# Designing a minibinder for a DUF4234 domain-containing protein

The target is a DUF4234 domain-containing protein from Eubacteriales.

Target sequence: MNVKDNRSFWVYLLLSIVTCGLYSIYFWYVYVEDLNTIFYGDGEDSPNYIIVLLLSWVTCGIYGVYWRYKQANRMYRESYDRYGVMIEENGSAILLWTLLGYLTGGIGQLVADYFMIQNLNKTALVYNSRAY

Starting binder: RERLKRQAYIIVIIAIISYKRIVRYYKEAKRRGASKEEILLAKLKVIFYKIITKIILIVAKDYLKELEEEQ

Predicted complex (target, then binder):
Amino acid sequence: MNVKDNRSFWVYLLLSIVTCGLYSIYFWYVYVEDLNTIFYGDGEDSPNYIIVLLLSWVTCGIYGVYWRYKQANRMYRESYDRYGVMIEENGSAILLWTLLGYLTGGIGQLVADYFMIQNLNKTALVYNSRAY
Amino acid sequence: RERLKRQAYIIVIIAIISYKRIVRYYKEAKRRGASKEEILLAKLKVIFYKIITKIILIVAKDYLKELEEEQ
Repeated sequence: MNVKDNRSFWVYLLLSIVTCGLYSIYFWYVYVEDLNTIFYGDGEDSPNYIIVLLLSWVTCGIYGVYWRYKQANRMYRESYDRYGVMIEENGSAILLWTLLGYLTGGIGQLVADYFMIQNLNKTALVYNSRAY
Repeated sequence: RERLKRQAYIIVIIAIISYKRIVRYYKEAKRRGASKEEILLAKLKVIFYKIITKIILIVAKDYLKELEEEQ
């Protein structure tokens, strides 16, 4: 089954602003489902995004930082191993941008979002081409 | 590789600049004789920015070391 491979950071950003953040919940929910589909069987499935949100809220954002770090590393390793896709930004790079967001009013976190979106698009394109 | 090193340096520089700015604001609020609430909030921001900057420096150091070892 094919996954979405043409996600736009700018559409994500604009719709999130217009809906006061509600669109971002839907966006990442579908993102997580596709992520788990592409990397099925690697033993590192992400929890449902609703669970990620709840855990992040309870931990004052700490789980959300951890989640980004973990999923970025997952993509970095598994995209090369399974699909031959070279991703330059590993979990440490995403972590650095995410942490900077706390100092820059969210700008660093948007950069991290951009990289996560583009990296999944790259991998999803190869995944879809192999599907059939 | 050079791009990833530049990214790490830029992040560190921005973090240090942000920390110095909040420290300056806190010192100005104290000198100006601002309300107790304003000074307390500024101090809490200084502490928070210091912690985040420290973590960024640690992560950036390890990341840059990893990049050098791969060469």

All structures and binding outcomes here come from computation, not measurement.

## 1. Y63→R

Q: Should Y63→R bind worse than the starting binder, our parent sequence?

A: No, it is predicted to bind about equally, so the edit is not kept. In the binder's second helix, Y63 rests against target S92. Arginine keeps that contact, reaches target L96, and hydrogen-bonds to target N90 and the E88 backbone. Binder E66 also gains a hydrogen bond to N90. These bonds may only repay the cost of displacing water.

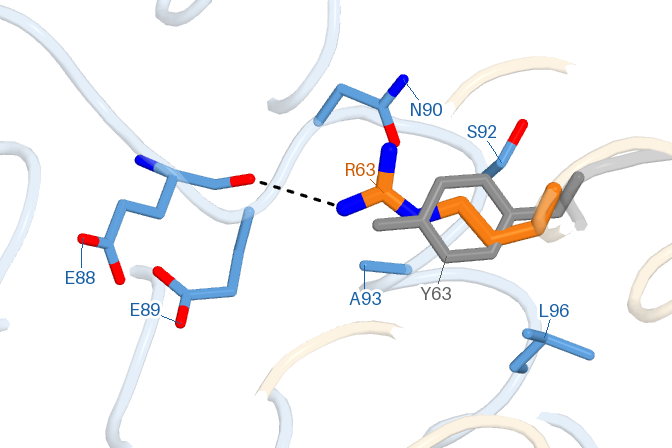
Y63→R, with the old side chain gray, the new one orange, and target E88, N90, S92, L96 and their neighbours blue. Throughout, dashed lines are the polar contacts of just the one model drawn; the discussion ignores those that don't recur across predictions.

## 2. I11→Y

Q: Does I11→Y reduce the binder's predicted hold on the target?

A: Yes, greatly. I11, in the binder's first helix, nestles against target L96, W97 and L100. With tyrosine, the binder cannot be reliably placed. A larger ring with a polar tip probably fits this hydrophobic patch poorly.

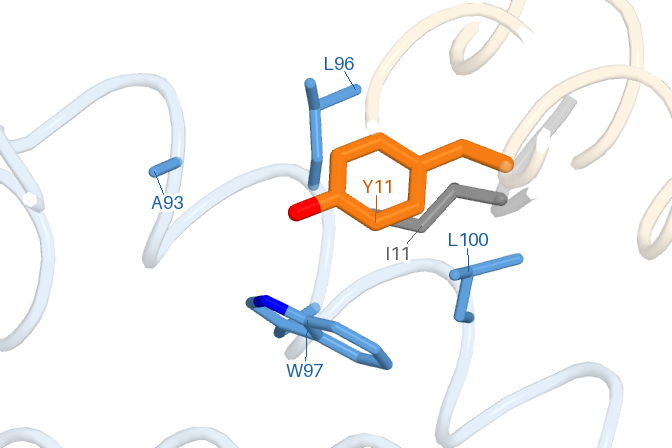
I11→Y beside target A93, L96, W97 and L100.

## 3. I52→Y + A60→L

Q: Would I52→Y + A60→L give a better binder?

A: No, the prediction is a far worse one. In the parent sequence, I52 meets target L103 and A60 meets target L96. Both edits add bulk to the second helix and may crowd the interface, but the variant's binding arrangement is uncertain, and this pair cannot apportion the blame.

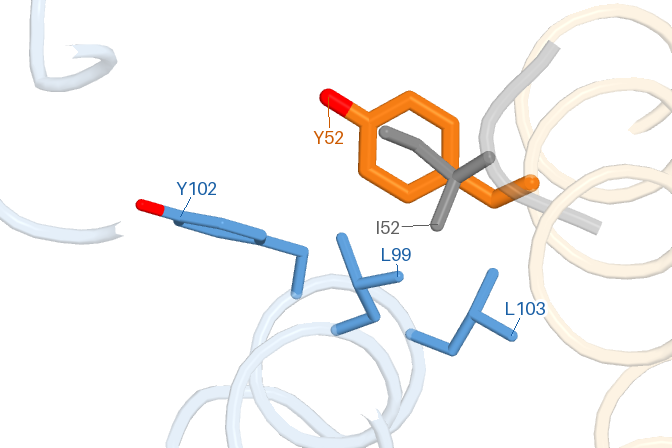
I52→Y beside target L99, Y102 and L103.

## 4. S18→Y

Q: Is S18→Y predicted to improve on the parent sequence?

A: No, they are roughly equal. S18, in the binder's first helix, only grazes target L103, whereas tyrosine lies against both L103 and T104. There seems to be room for a ring, but little reward for adding one.

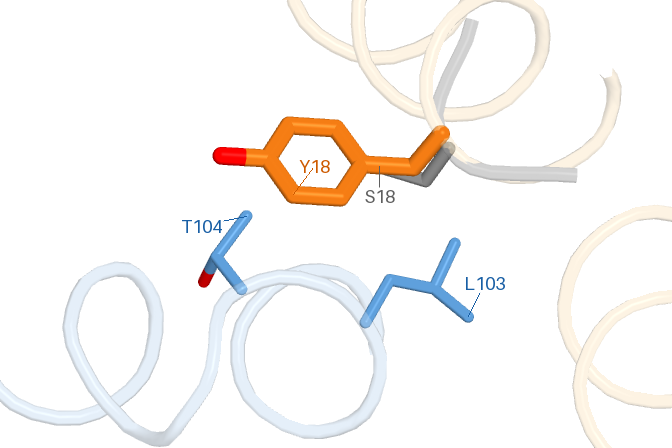
S18→Y beside target L103 and T104.

## 5. A15→Y + V59→H

Q: In deciding what to keep, should we expect A15→Y + V59→H to bind worse?

A: Yes, predicted binding is far worse, with no dependable structure for the complex. In the parent sequence, first-helix A15 brushes target L100 and L103, while second-helix V59 sits against target L95 and L96. Tyrosine may be too large, histidine too polar for the leucines, or both.

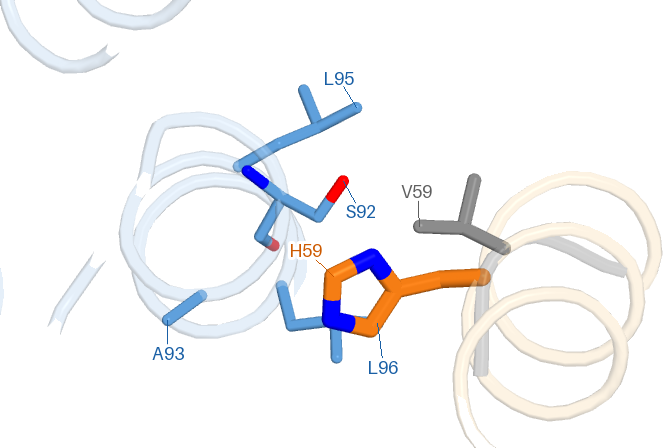
V59→H, overlaid on the parent sequence's pose, beside target S92, A93, L95 and L96.

## 6. I55→V

Q: Does I55→V loosen the binder's hold?

A: No, the computed hold is essentially unaffected. Isoleucine and valine at this second-helix position both make only glancing contact with target L99, so removing one carbon probably gives up little buried surface.

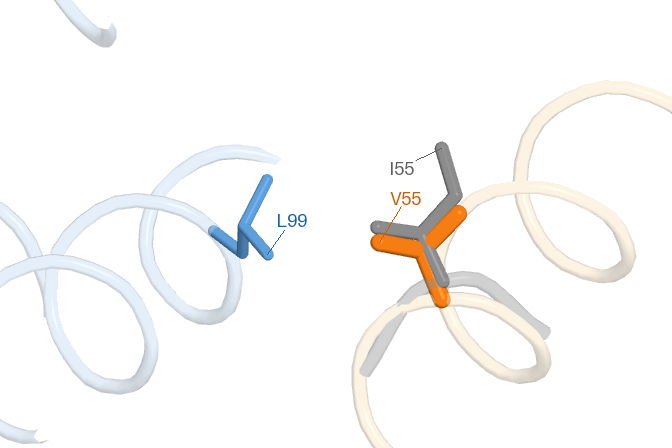
I55→V beside target L99.

## 7. Q7→S + S18→T

Q: Would ordering Q7→S + S18→T get us a better binder?

A: No, it is predicted to be equivalent. In the first helix, binder Q7 lies against target W97 and hydrogen-bonds to it, while the shorter serine hardly reaches it. T18, like S18, skims target L103. Elsewhere, binder Y63 gains contact with target A93, and binder E66 hydrogen-bonds to target N90. Either the Q7 bond matters little or these gains offset its loss.

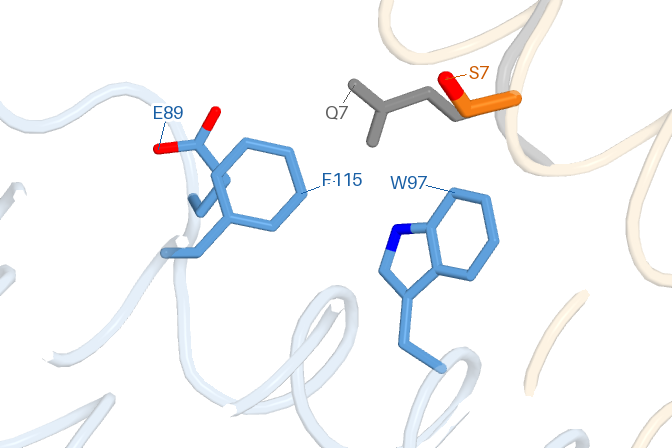
Q7→S beside target E89, W97 and F115.

## 8. A60→L

Q: Is A60→L alone predicted to be an improvement?

A: No, it is a step backward. The binder's small A60 fits against target L96, and leucine leaves the docking uncertain, perhaps because it props the helices apart. The loss is milder than in variant 3, suggesting that I52→Y added harm there.

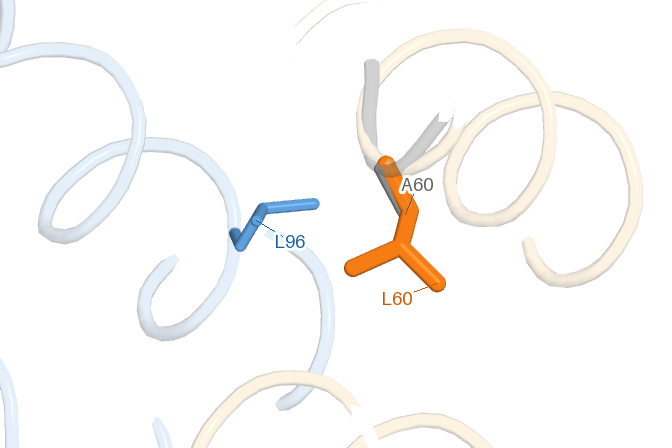
A60→L beside target L96.

## 9. R3→G + Y49→Q

Q: Should R3→G + Y49→Q bind worse than the parent sequence?

A: Yes, it is expected to bind worse. Binder R3, in the first helix, forms salt bridges with target E88 and E89, and binder Y49, in the second, leans on target L103. Glycine removes the charge and tends to destabilize helices, while glutamine gives up the ring. Either could matter, and the new contacts are too uncertain to tell.

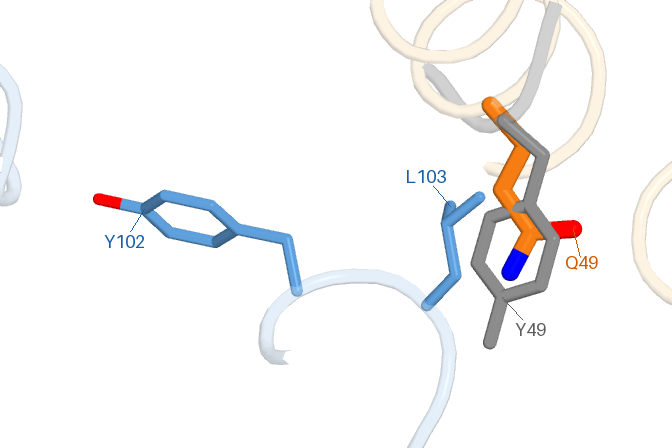
Y49→Q beside target Y102 and L103.

## 10. L57→I

Q: Does L57→I weaken the hold on the target?

A: No, the predicted hold is about the same. Neither side chain at this second-helix position makes lasting contact with the target, which probably explains why the swap is neutral.

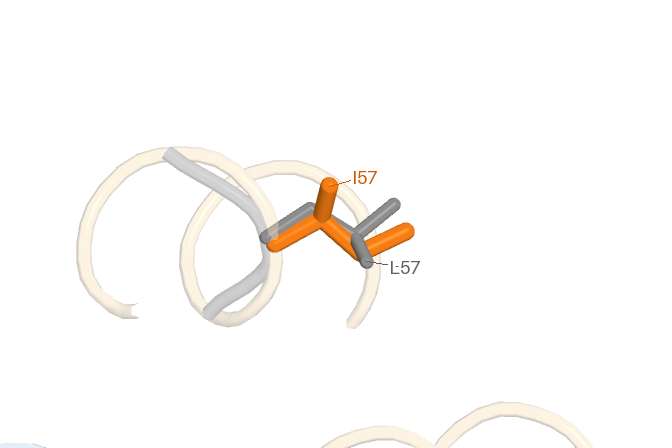
L57→I, with no target residue near enough to draw.

## 11. I52→M

Q: Would I52→M make a better binder than we have now?

A: No, the prediction is an equivalent one. Binder I52 touches target L103, and flexible methionine extends to L99 and Y102 as well. The wider contact may be offset by the cost of holding a mobile side chain still.

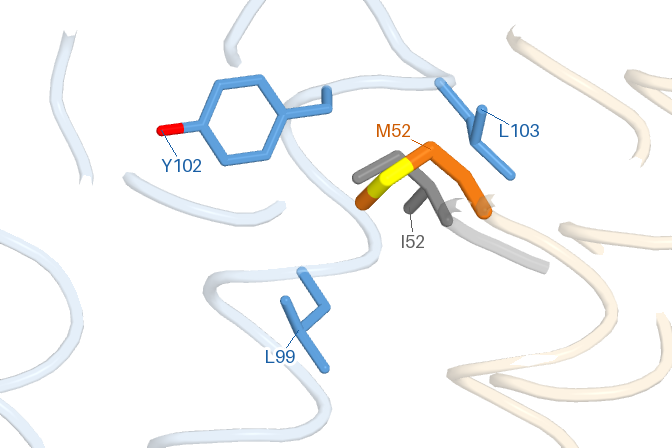
I52→M beside target L99, Y102 and L103.

## 12. L4→F + I11→K

Q: Is L4→F + I11→K predicted to be an advance on the parent sequence?

A: No, it is a large step backward, without a trustworthy bound structure. Before the edits, first-helix L4 rests on target E88, and binder I11 sits among target L96, W97 and L100. Burying lysine's charge there would probably be costly, although phenylalanine may contribute to the loss.

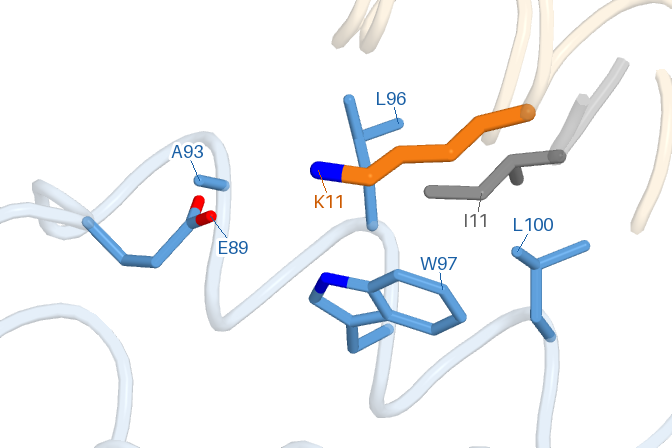
I11→K beside target E89, A93, L96, W97 and L100.

## 13. Y49→I

Q: Should we expect Y49→I to bind less well?

A: Yes, predicted binding is worse, so the parent sequence is still the starting binder. Its Y49 lies against target L103, whereas the variant cannot be placed with confidence. Hydrophobicity alone seems insufficient here, and tyrosine's reach or flat ring may matter, which would also fit variant 9.

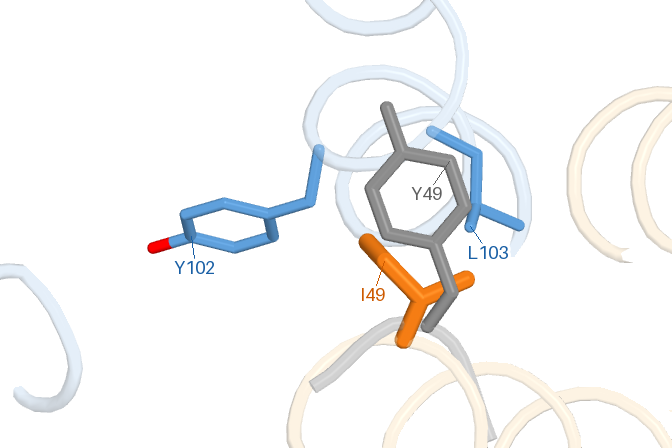
Y49→I beside target Y102 and L103.

## 14. R3→H + I14→V

Q: Does R3→H + I14→V reduce how well the binder holds on?

A: No, the predicted hold becomes far firmer, and both first-helix edits enter the parent sequence. Histidine replaces the salt bridges to target E88 and E89 with a hydrogen bond to E88. Valine keeps isoleucine's contact with target L100, and binder Y63 gains contact with target A93. Shorter side chains may let the helices settle more snugly, but the contacts do not explain so large a gain, and neither edit can claim it alone.

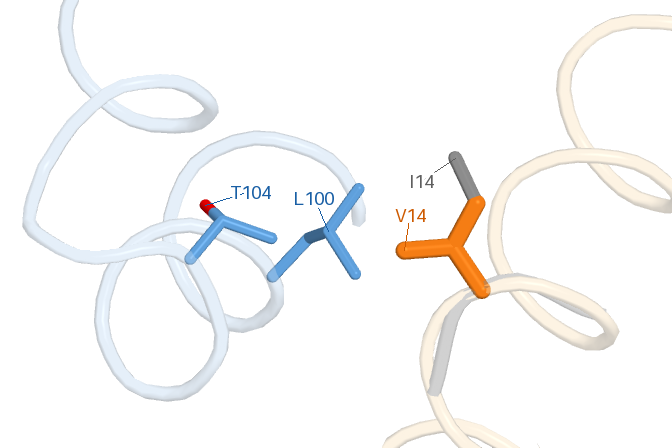
I14→V beside target L100 and T104.

## 15. R1→S

Q: Would adding R1→S give a better binder?

A: Yes, it is predicted to be better, and the edit joins the parent sequence. In the binder's opening loop, R1 only brushes target E88, and serine makes no persistent target contact. The contacts offer no clear reason for the gain.

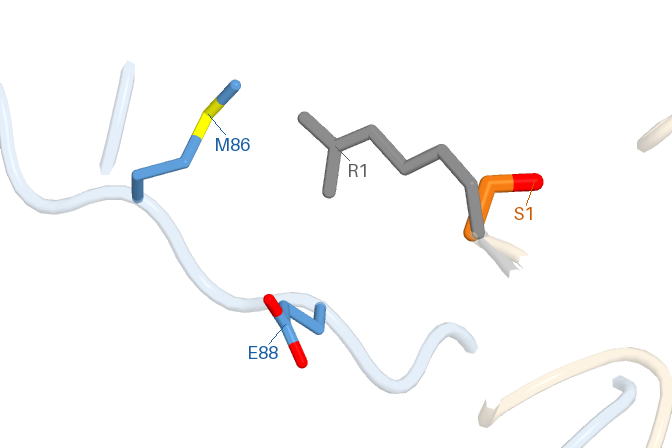
R1→S beside target M86 and E88.

## 16. L4→N + E66→S

Q: Is L4→N + E66→S a predicted improvement on the updated parent sequence?

A: No, it is a step backward. Asparagine trades leucine's packing against target E88 for a hydrogen bond to that residue's backbone. In the second helix, serine loses E66's faint contact with target N90 and S92. Binder H3 also loses its bond to target E88, and binder Y63 its contact with target A93, suggesting that the binder sits less well overall.

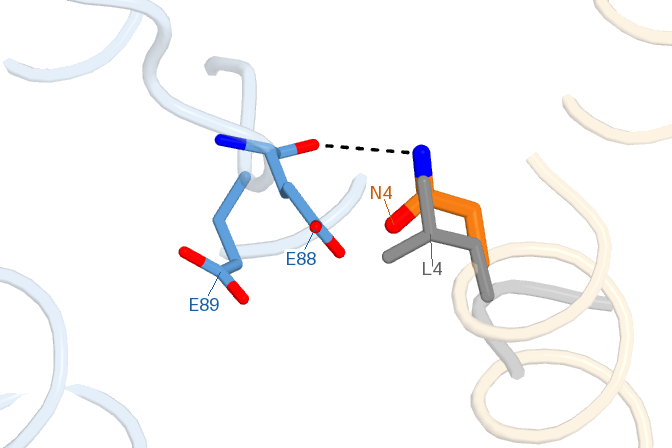
L4→N beside target E88 and E89.

## 17. V14→M + I52→Y

Q: Should V14→M + I52→Y bind worse than the parent sequence?

A: Yes, it is predicted to be far worse. Methionine meets target L100 as valine does. Binder I52 now touches target L99 and L103, and tyrosine adds Y102. These contacts do not explain the loss, though extra bulk may strain the fit. I52→Y also appears in variant 3, making it a suspect, but it is not tested alone.

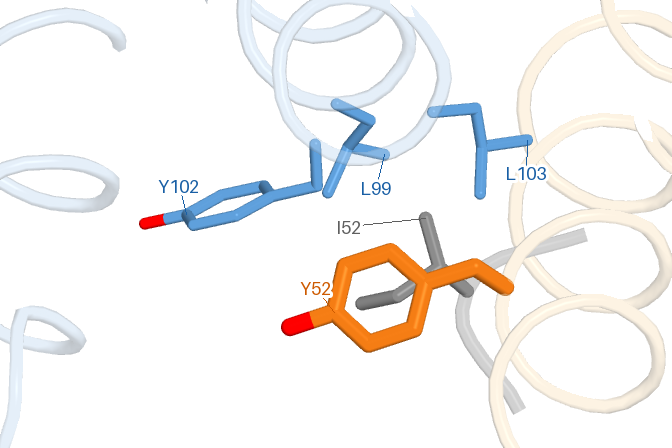
I52→Y beside target L99, Y102 and L103.

## 18. I11→D + V14→W

Q: Does I11→D + V14→W lessen the binder's hold?

A: Yes, the computed hold drops sharply, and no reliable arrangement emerges. Aspartate puts a charge where binder I11 meets target L96, W97 and L100. Tryptophan puts a bulky double ring where binder V14 meets L100. Buried charge and crowding are both plausible causes.

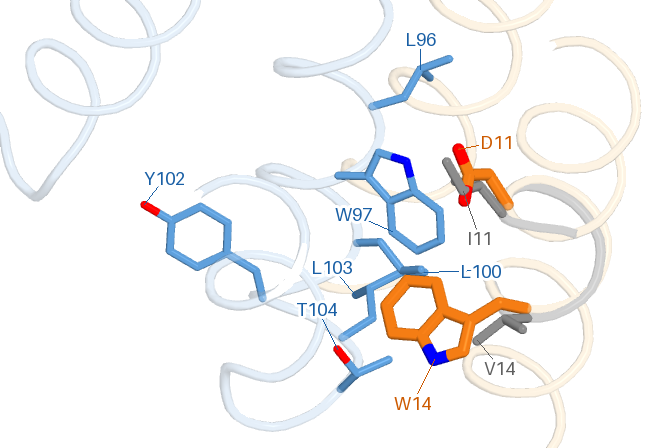
I11→D + V14→W, overlaid on the parent sequence's pose, beside target L96, W97, L100, Y102, L103 and T104.

## 19. Y49→R + I56→A

Q: Would ordering Y49→R + I56→A give us a better binder?

A: No, the prediction is a much worse one. Arginine still lies against target L103, but brings a charge in place of tyrosine's ring. Along the same helix, binder I56 presses on target L99, while alanine only grazes L96 and L99. Both edits plausibly weaken hydrophobic packing.

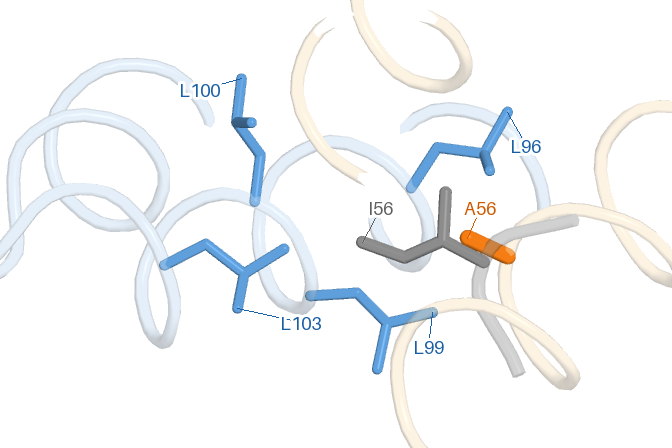
I56→A beside target L96, L99, L100 and L103.

## What this target wants from a binder

The best design is variant 15, which carries R1→S + R3→H + I14→V. It is predicted to bind far better than the starting binder, with a confidently modelled interface.

Final sequence: SEHLKRQAYIIVIVAIISYKRIVRYYKEAKRRGASKEEILLAKLKVIFYKIITKIILIVAKDYLKELEEEQ

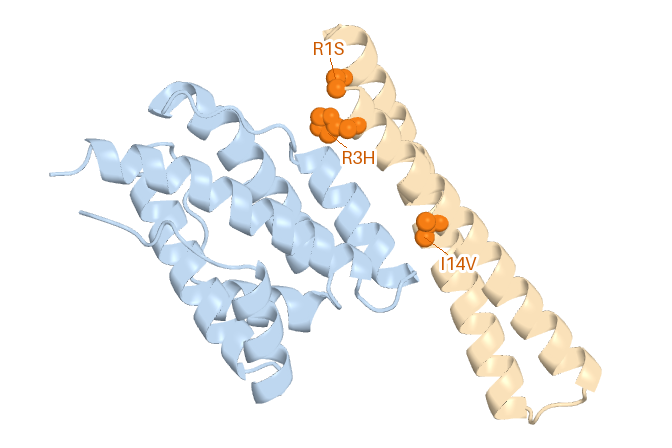
The final complex, with the target pale blue, the binder pale orange, and side chains that differ from the start as orange spheres.

The predictions favor two helices covering the target's hydrophobic stretch from L95 to L103. On the first, aliphatic I11 meets target L96, W97 and L100, and compact V14 meets L100. On the second, aromatic F48 (never edited) and Y49 meet target Y102 and L103 respectively. Medium-sized hydrophobic I52, I56 and V59 cover target L103, L99, L96 and L95, with methionine tolerated at 52, while small A60 fits against L96.

At the rim, the predictions favor serine at binder position 1 and histidine at 3, the latter tested only alongside V14. Binder H3 and L4 engage target E88, binder Q7 bonds to target W97, and binder Y63 lies across target S92, A93 and L96.

The predictions argue against tyrosine at binder position 11, leucine at 60 and loss of the ring at 49. Paired edits also caution, less directly, against charge at 11, bulk at 14, tyrosine at 52 and alanine at 56. Extra contacts at 18, 52 or 63 bring no predicted gain by themselves, so a close fit appears to matter more than touching more of the target.